Researcher: The site on this thioesterase family protein from Pseudomonadota mixes helices, strands and loops, with greasy and aromatic side chains lying among charged ones. How can a minibinder suit such mixed chemistry?

The target is MTIDAPLCLYRTAVKPEWLDYNGHMNEAYYVLIFSKSTDEFMDYAGQDADYRERTNTSIYTLETHVMYLQEVSEGEAVRVETQLLGFDAKRYRLFHHMYHEGTGDLLATGEHMLVHVDMSGPKSAPFPDALMEKLAAIRAAHANLPLPKQAGRSISLPGERA

The starting binder is GRLRDSPLVVRRRPDDGAGALLAIIESRDSEEAEQWARAAREILETSPQNYRIVLKYTDEAGRIRYLDVNRDVTYPSEPDWAQ

Predicted starting complex, target first:
Amino acid sequence: MTIDAPLCLYRTAVKPEWLDYNGHMNEAYYVLIFSKSTDEFMDYAGQDADYRERTNTSIYTLETHVMYLQEVSEGEAVRVETQLLGFDAKRYRLFHHMYHEGTGDLLATGEHMLVHVDMSGPKSAPFPDALMEKLAAIRAAHANLPLPKQAGRSISLPGERA
Amino acid sequence: GRLRDSPLVVRRRPDDGAGALLAIIESRDSEEAEQWARAAREILETSPQNYRIVLKYTDEAGRIRYLDVNRDVTYPSEPDWAQ
């Protein structure tokens, strides 16, 4: 089976209730769109509702970094591309690119670290072998994608990085 | 090239057993906090993740407020469970 590189698991159009006072999508709804895109990745990777209930597990977001690059207005269509940057025994790192569907412009980026959690603790727990195999297949399909230039950046003023 | 550099602060509650996920989202004023609250409520309704979301903002009187989005309750100081 072919795994798309990158994945494109979520599309939407900007709703009127998402607008700020100047008629552009408020930054909170960029975060909402990325949250929905992460949820779609969880389902794609095999961490769907049935898996979570059967195993008493959850997924926790440990860290999120969002960069807001361009405004978008009511009724404009957007799509999210998702790249698996890496994973280990119990965590994975996702990168989302939000594009304007009509122009192809990059609107925002999101970088997210997530951890697998056994809810009986709760505490972090390794992925079972079946999920490790799915993550490995996705990672292999994404291996030739470039690392996004925004990946791994800290929030700082230009002078503070030195 | 950036529209805005406001940080989204996501942190786990200090551990008494690996706890529920906590996110504190800092907003500049009440209007921005309301927009975040609406988006946060939709996240809470639809996400399989166990979020606990607190918005920190400055109200019209210049006072720091903390909105517990899950319970729709506002506090004048950071809730004990969020520390």
């Amino acid at each position: 089976m072919t795994i798309d590189a990158p994945l494109c698991l979520y599309r939407t159009a900007v709703k009127p209730e998402w607008l700020d006072y100047n008629g552009h999508m408020n930054e909170a709804y960029y975060v909402l769109i990325f949250s929905k895109s992460t949820d779609e990745f969880m389902d794609y990777a095999g961490q769907d509702a049935d898996y979570r209930e059967r195993t008493n597990t959850s997924i926790y977001t440990l860290e999120t970094h969002v960069m807001y690059l361009q405004e978008v207005s009511e009724g404009e269509a957007v799509r999210v591309e998702t790249q698996l940057l890496g994973f280990d025994a119990k965590r994975y790192r996702l990168f989302h690119h939000m594009y304007h569907e009509g122009t192809g412009d990059l609107l925002a980026t999101g970088e997210h670290m997530l951890v697998h959690v056994d809810m009986s603790g709760p505490k972090s727990a390794p992925f079972p072998d079946a999920l490790m195999e799915k993550l490995a297949a996705i990672r292999a399909a994404h291996a030739n994608l470039p690392l996004p230039k925004q990946a791994g950046r800290s929030i700082s003023l230009p002078g503070e990085r030195a | 090239g950036r529209l805005r550099d406001s940080p989204l602060v996501v942190r786990r509650r200090p551990d008494d057993g690996a706890g529920a996920l906590l996110a504190i989202i800092e907003s500049r004023d009440s209007e921005e906090a309301e927009q975040w609250a609406r988006a946060a409520r939709e996240i809470l309704e639809t996400s399989p993740q166990n979020y606990r979301i607190v918005l920190k903002y400055t109200d019209e009187a210049g006072r720091i407020r903390y909105l517990d989005v899950n319970r729709d309750v506002t506090y004048p100081s950071e809730p004990d469970w969020a520390q």

Modeller: That binder has no reliable pose. All structures and outcomes here are computed predictions, with nothing measured. Each step edits the binder and is compared with the best design so far.

Researcher: What about lysine in place of Arg4 and arginine in place of Ser6?

Modeller: The pair ranks better and is kept. A pose emerges in which Lys4, in a loop, forms a salt bridge with target Glu27, while Arg6 only grazes that residue. Charge pairing may help, but the two edits cannot be separated.

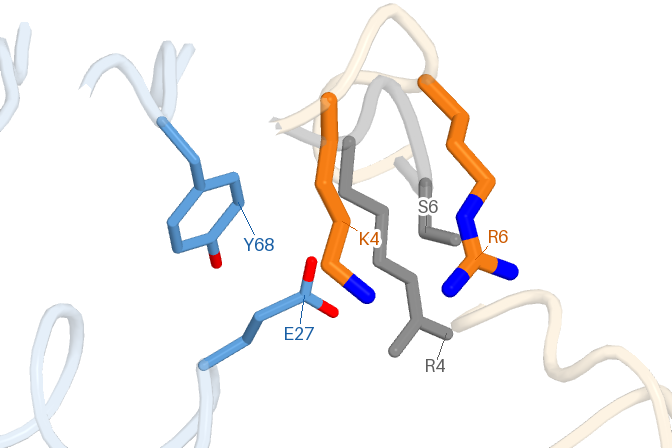
Lys4 and Arg6 with target Glu27 and Tyr68; close-ups show old side chains gray, new ones orange and target residues blue. In every panel, a dashed line is a polar contact in that particular model; the discussion ignores those that don't recur across predictions.

Researcher: And valine in place of Ile43, in the first helix?

Modeller: It ranks worse. Isoleucine rests against target Val31 and Leu32, whereas valine, a carbon shorter, reaches only Leu32. This greasy patch seems to need the extra reach.

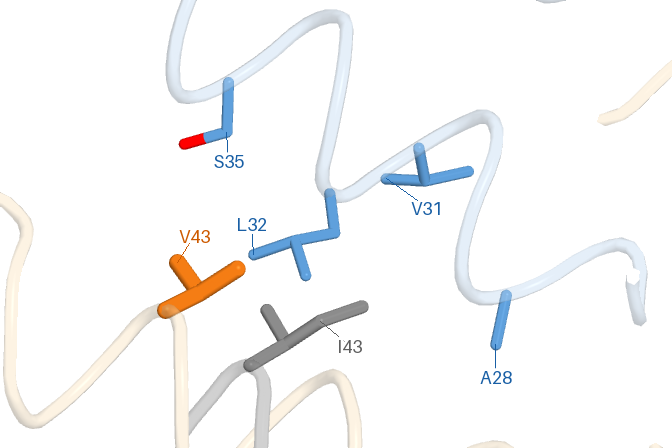
Valine in place of Ile43, with target Ala28, Val31, Leu32 and Ser35.

Researcher: How does proline in place of Lys4 fare?

Modeller: It ranks better and stays. The salt bridge gives way to packing against target Glu27 and Tyr68. Binder Leu3 gains target Tyr30, and binder Arg11 pairs with target Glu63. A rigid ring that steadies the loop may be worth more here than a flexible charge.

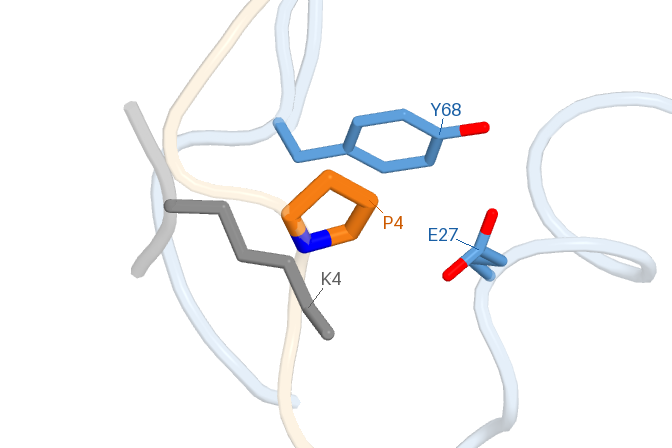
Proline in place of Lys4, with target Glu27 and Tyr68.

Researcher: Leucine in place of Val9, in the first strand?

Modeller: That ranks far worse, although leucine keeps valine's contact with target His65 and adds target Glu63 and Ile155. The contacts do not explain it; valine's greater preference for strands might.

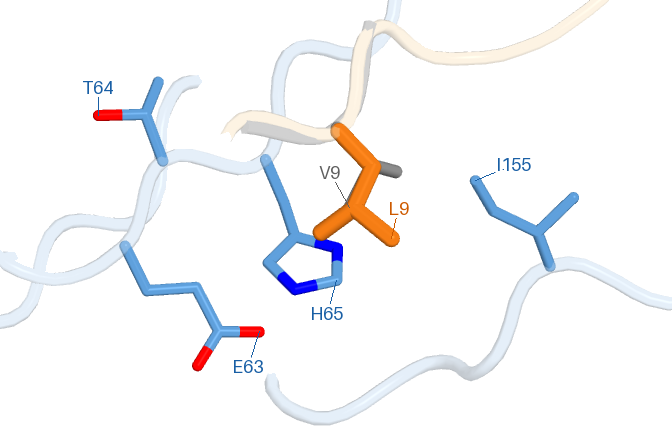
Leucine in place of Val9, with target Glu63, Thr64, His65 and Ile155.

Researcher: What follows from phenylalanine in place of Arg12, on the same strand?

Modeller: The design ranks better, and Phe12 is carried forward. The backbone hydrogen bond with target Leu62 survives. Arginine's contact with target Tyr60 and its hydrogen bond to target Thr61 go, and the ring lies against Thr61 and Leu62. Binder Gly19, Leu21 and Gln49 now meet Tyr60, so the benefit may extend beyond the ring itself.

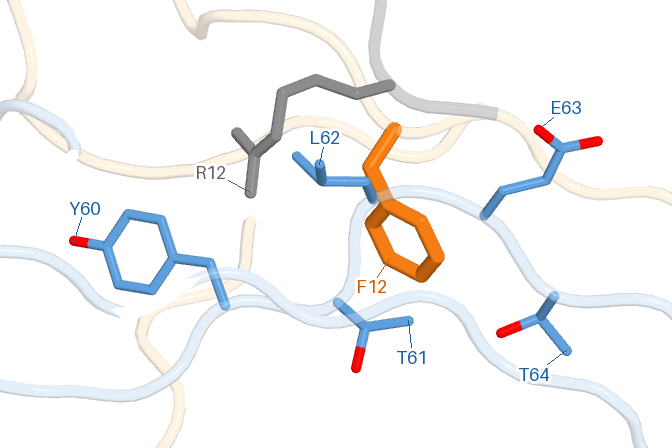
Phenylalanine in place of Arg12, with target residues Tyr60 through Thr64.

Researcher: Suppose we have isoleucine in place of Leu8 and alanine in place of Gly19.

Modeller: Together they rank far worse. Leu8 packs against target Val66 and shares a backbone hydrogen bond with it; isoleucine loses both and touches target Tyr68 instead. Ala19, in a loop, keeps its backbone bond to target Tyr60 and adds target Pro122. Disturbed strand pairing is a plausible cause, though neither edit is isolated.

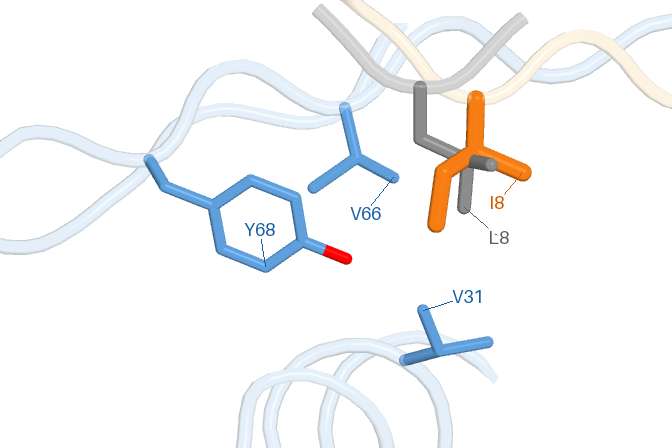
Isoleucine in place of Leu8, with target Val31, Val66 and Tyr68.

Researcher: Lysine in place of Arg6?

Modeller: It ranks about the same, so arginine remains. Either side chain only brushes target Tyr68, which probably leaves little to change.

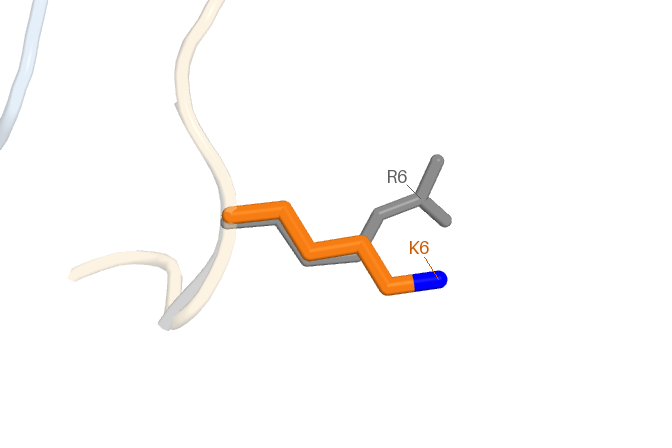
Lysine in place of Arg6, with no target residue near enough to draw.

Researcher: What of phenylalanine in place of Glu31 and threonine in place of Glu42, both in the first helix?

Modeller: The ranking is essentially unchanged, and neither is kept. Phe31 settles against target Tyr21, which glutamate hardly reaches, and Thr42 retains the contact with target Leu32. The added aromatic contact brings no evident net gain.

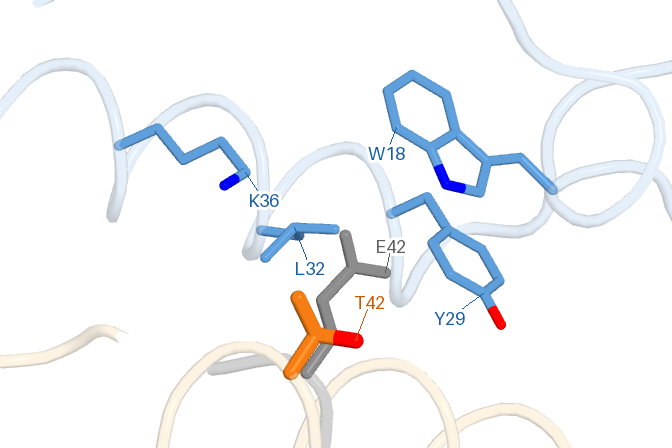
Threonine in place of Glu42, with target Trp18, Tyr29, Leu32 and Lys36.

Researcher: Isoleucine in place of Pro7, with lysine in place of Pro48?

Modeller: This step ranks far worse. Both sit in loops. Ile7 still meets target Met67. Lys48 keeps target Asp39, Met42 and Arg52, shifts its backbone bond from target Ser58 to Asp39, and adds a salt bridge to target Asp43. However, binder Pro4 and Leu8 lose packing, perhaps because a loop loosens without its proline.

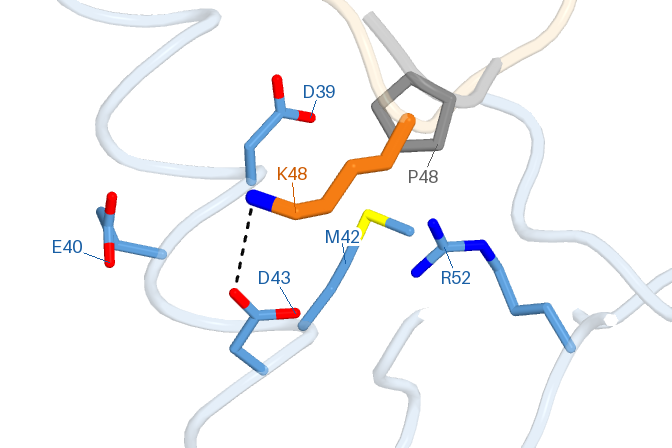
Lysine in place of Pro48, with target Asp39, Glu40, Met42, Asp43 and Arg52.

Researcher: How about tyrosine in place of Arg38 and leucine in place of Ile43?

Modeller: These helix edits rank worse. Tyr38, like arginine, only skims target Tyr29, and Leu43 keeps isoleucine's current partners, target Leu32 and Ser35. The contacts offer no explanation, although this and the valine result would fit a preference for isoleucine's shape.

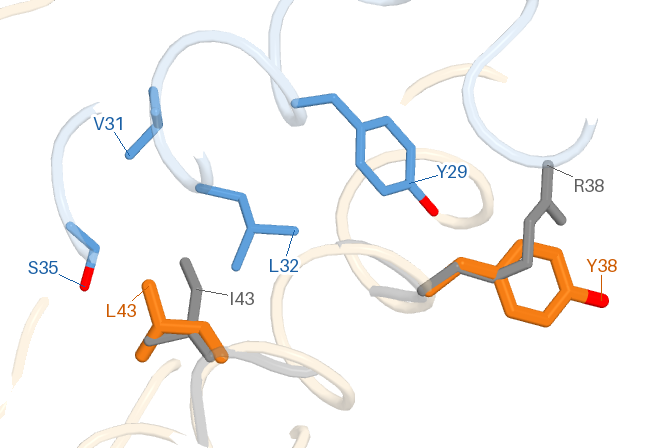
Leucine in place of Ile43 and tyrosine in place of Arg38, with target Tyr29, Val31, Leu32 and Ser35.

Researcher: And serine in place of Pro7, alone?

Modeller: It ranks far worse. Serine still touches target Met67, but binder Leu3 loses target Tyr30 and Tyr68, and binder Pro4 loses target Glu27. As with isoleucine here, neighbours lose contacts, suggesting that proline holds the loop in position.

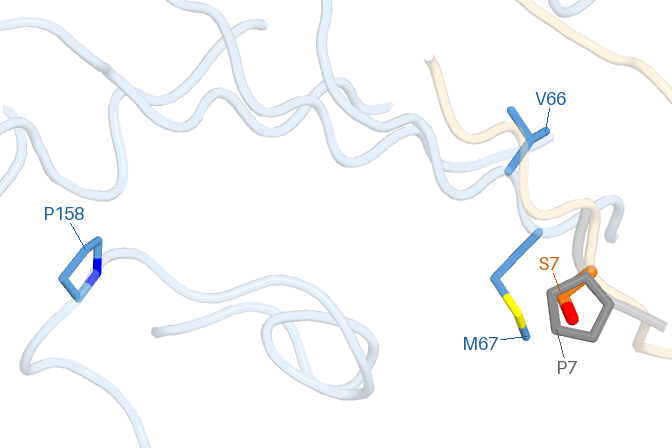
Serine in place of Pro7, with target Val66, Met67 and Pro158.

Researcher: What about isoleucine in place of Leu8, now with aspartate in place of Gln35?

Modeller: The combination ranks far worse. Asp35, in the helix, keeps target Asn26 and adds a hydrogen bond to it. Ile8 again loses both packing and backbone pairing with target Val66, and merely grazes target Thr64. The repeated loss casts suspicion on isoleucine, though it never appears alone.

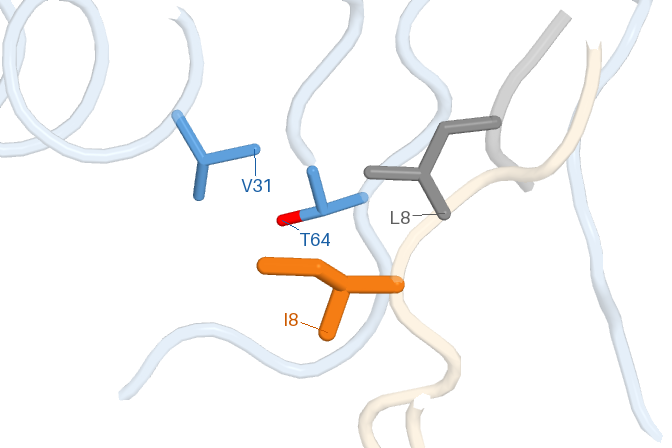
Isoleucine in place of Leu8, the old binder laid onto the new pose, with target Val31 and Thr64.

Researcher: Leucine in place of Asn50, in the third strand?

Modeller: That ranks far worse. Asparagine lies against target Tyr60, but with leucine no reliable pose remains. Its small polar side chain may support the local shape, though there are no new contacts to confirm that.

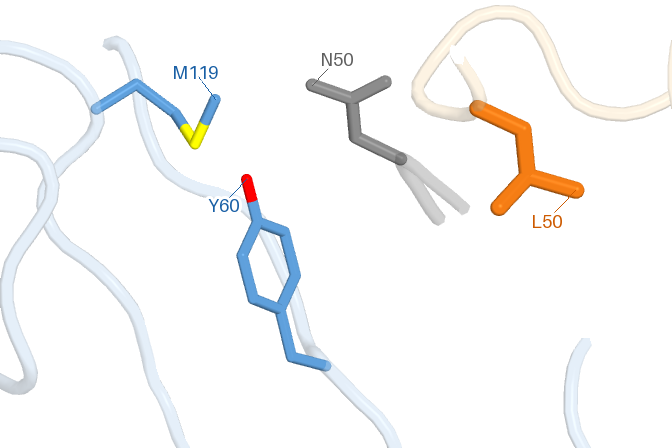
Leucine in place of Asn50, laid onto the earlier design's pose, with target Tyr60 and Met119.

Researcher: Aspartate in place of both Gly1 and Leu3?

Modeller: The result ranks worse. Position 1 has only glancing contacts either way. Leu3 nestles among target Tyr30, Tyr68, Gln70 and Glu71, whereas Asp3 finds no lasting partner. An acid probably suits this aromatic, partly acidic patch poorly, though both edits may contribute.

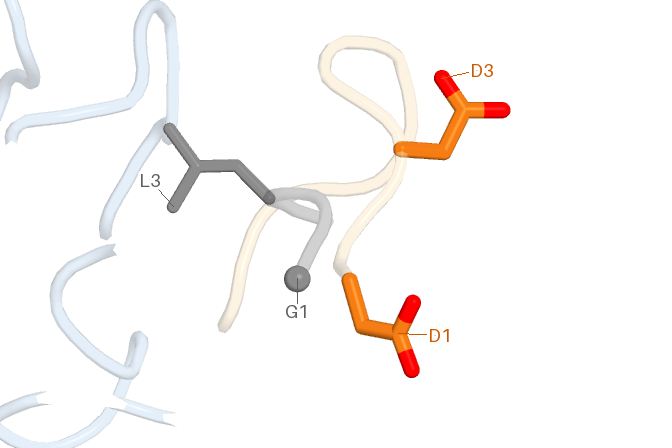
Aspartate in place of Gly1 and Leu3, the old binder laid onto the new pose, with no target residue near enough to draw.

Researcher: Phenylalanine in place of Trp36, in the first helix?

Modeller: It ranks far worse. Tryptophan hydrogen-bonds to target Glu27 and covers Glu27, Ala28 and Val31; phenylalanine keeps only Ala28. It is smaller and lacks the ring NH, so both coverage and hydrogen bonding plausibly matter.

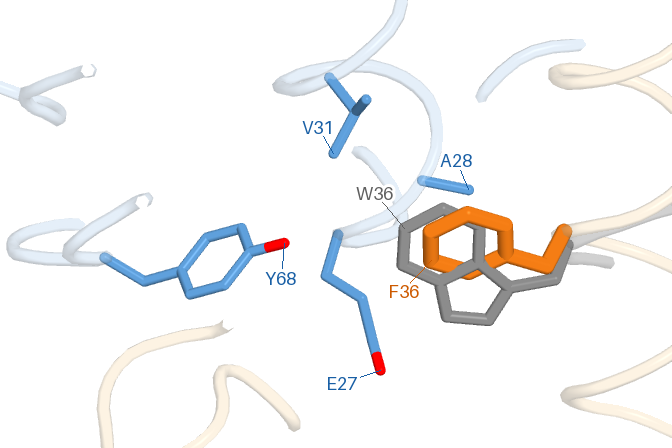
Phenylalanine in place of Trp36, with target Glu27, Ala28, Val31 and Tyr68.

Researcher: Glutamine in place of Arg11, with glutamate in place of Ala39?

Modeller: They rank far worse, leaving no dependable pose. Beforehand, Arg11 forms a salt bridge with target Glu63, and Ala39 tucks against target Ala28 and Tyr29. Losing the charge pair or crowding an acid between the helices could each be responsible.

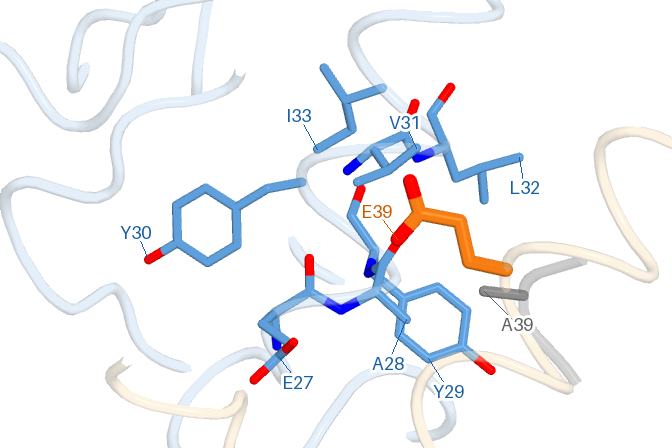
Glutamate in place of Ala39, laid onto the earlier design's pose, with target residues Glu27 through Ile33.

Researcher: Serine in place of Leu21 and methionine in place of Gln35?

Modeller: This ranks better, and both are kept. Ser21, in the second strand, still touches target Tyr60. Met35 retains target Asn26 and adds target Tyr29. A flexible, nonpolar side chain suits an aromatic neighbour, but the credit cannot be divided.

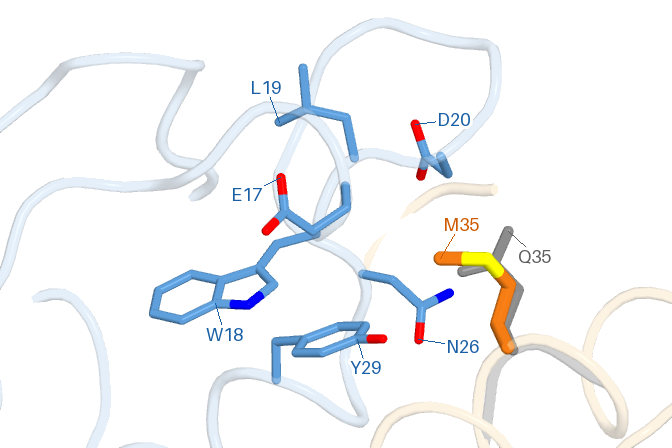
Methionine in place of Gln35, with target Glu17, Trp18, Leu19, Asp20, Asn26 and Tyr29.

Researcher: And isoleucine in place of Val10, with isoleucine in place of Glu78?

Modeller: The pair ranks better and is retained. Ile10 preserves the strand's backbone bond with target Thr64, and loop position 78 has no stable target contact before or after. The contacts leave the gain unexplained.

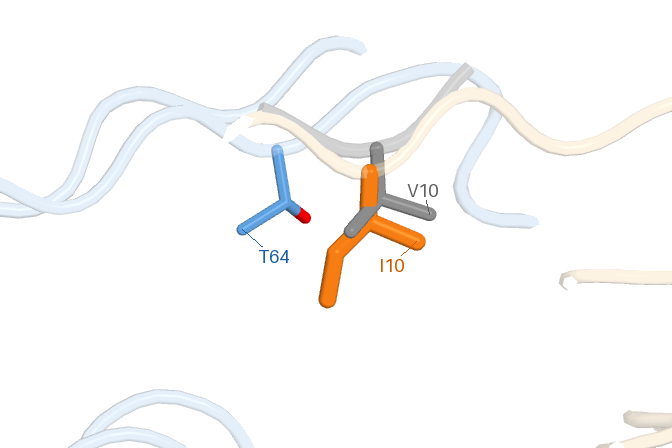
Isoleucine in place of Val10, with target Thr64.

Researcher: Which design is best overall?

Modeller: That last one, which ranks far better than the start and has a confidently predicted interface. It carries Pro4, Arg6, Ile10, Phe12, Ser21, Met35 and Ile78.

Its sequence is GRLPDRPLVIRFRPDDGAGASLAIIESRDSEEAEMWARAAREILETSPQNYRIVLKYTDEAGRIRYLDVNRDVTYPSIPDWAQ

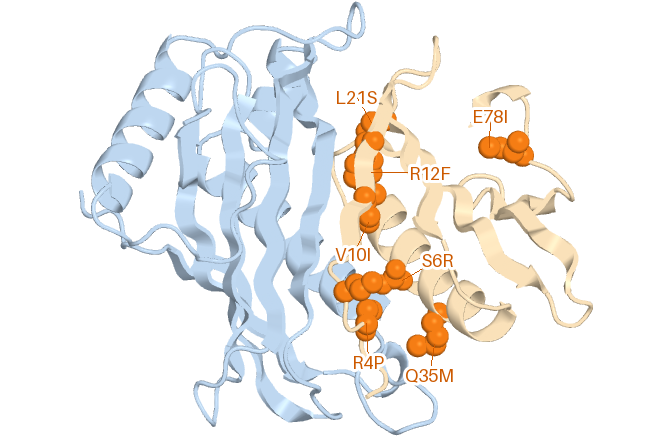
The final complex, with the target pale blue, the binder pale orange and side chains that differ from the start as orange spheres.

Researcher: So what does this target want from a binder?

Modeller: The predictions favor a strand whose backbone pairs with target Val66, Thr64 and Leu62, here through binder Leu8, Ile10 and Phe12. Between these, they favor compact Val9 against target His65 and positive Arg11 beside target Glu63. The preceding loop does best with nonpolar Leu3 and rigid Pro4 near target Tyr68, and with Pro7 apparently holding them there.

Against the target's helix, they favor Trp36 for its breadth and hydrogen bond to target Glu27, and Ile43 beside target Leu32. Small Ala39 and nonpolar Met35 appear to suit target Tyr29, though both are judged only in paired edits. Binder Pro48, Gln49 and Tyr51 extend the interface to target Met42, Tyr60 and Thr61.

They argue against replacing Pro7, shrinking Trp36 or Ile43, and putting leucine at binder positions 9 or 50. Less certainly, they disfavor isoleucine at 8 and acids at 3 or 39. An extra contact seems worth little if the strand pairing or loop shape is lost.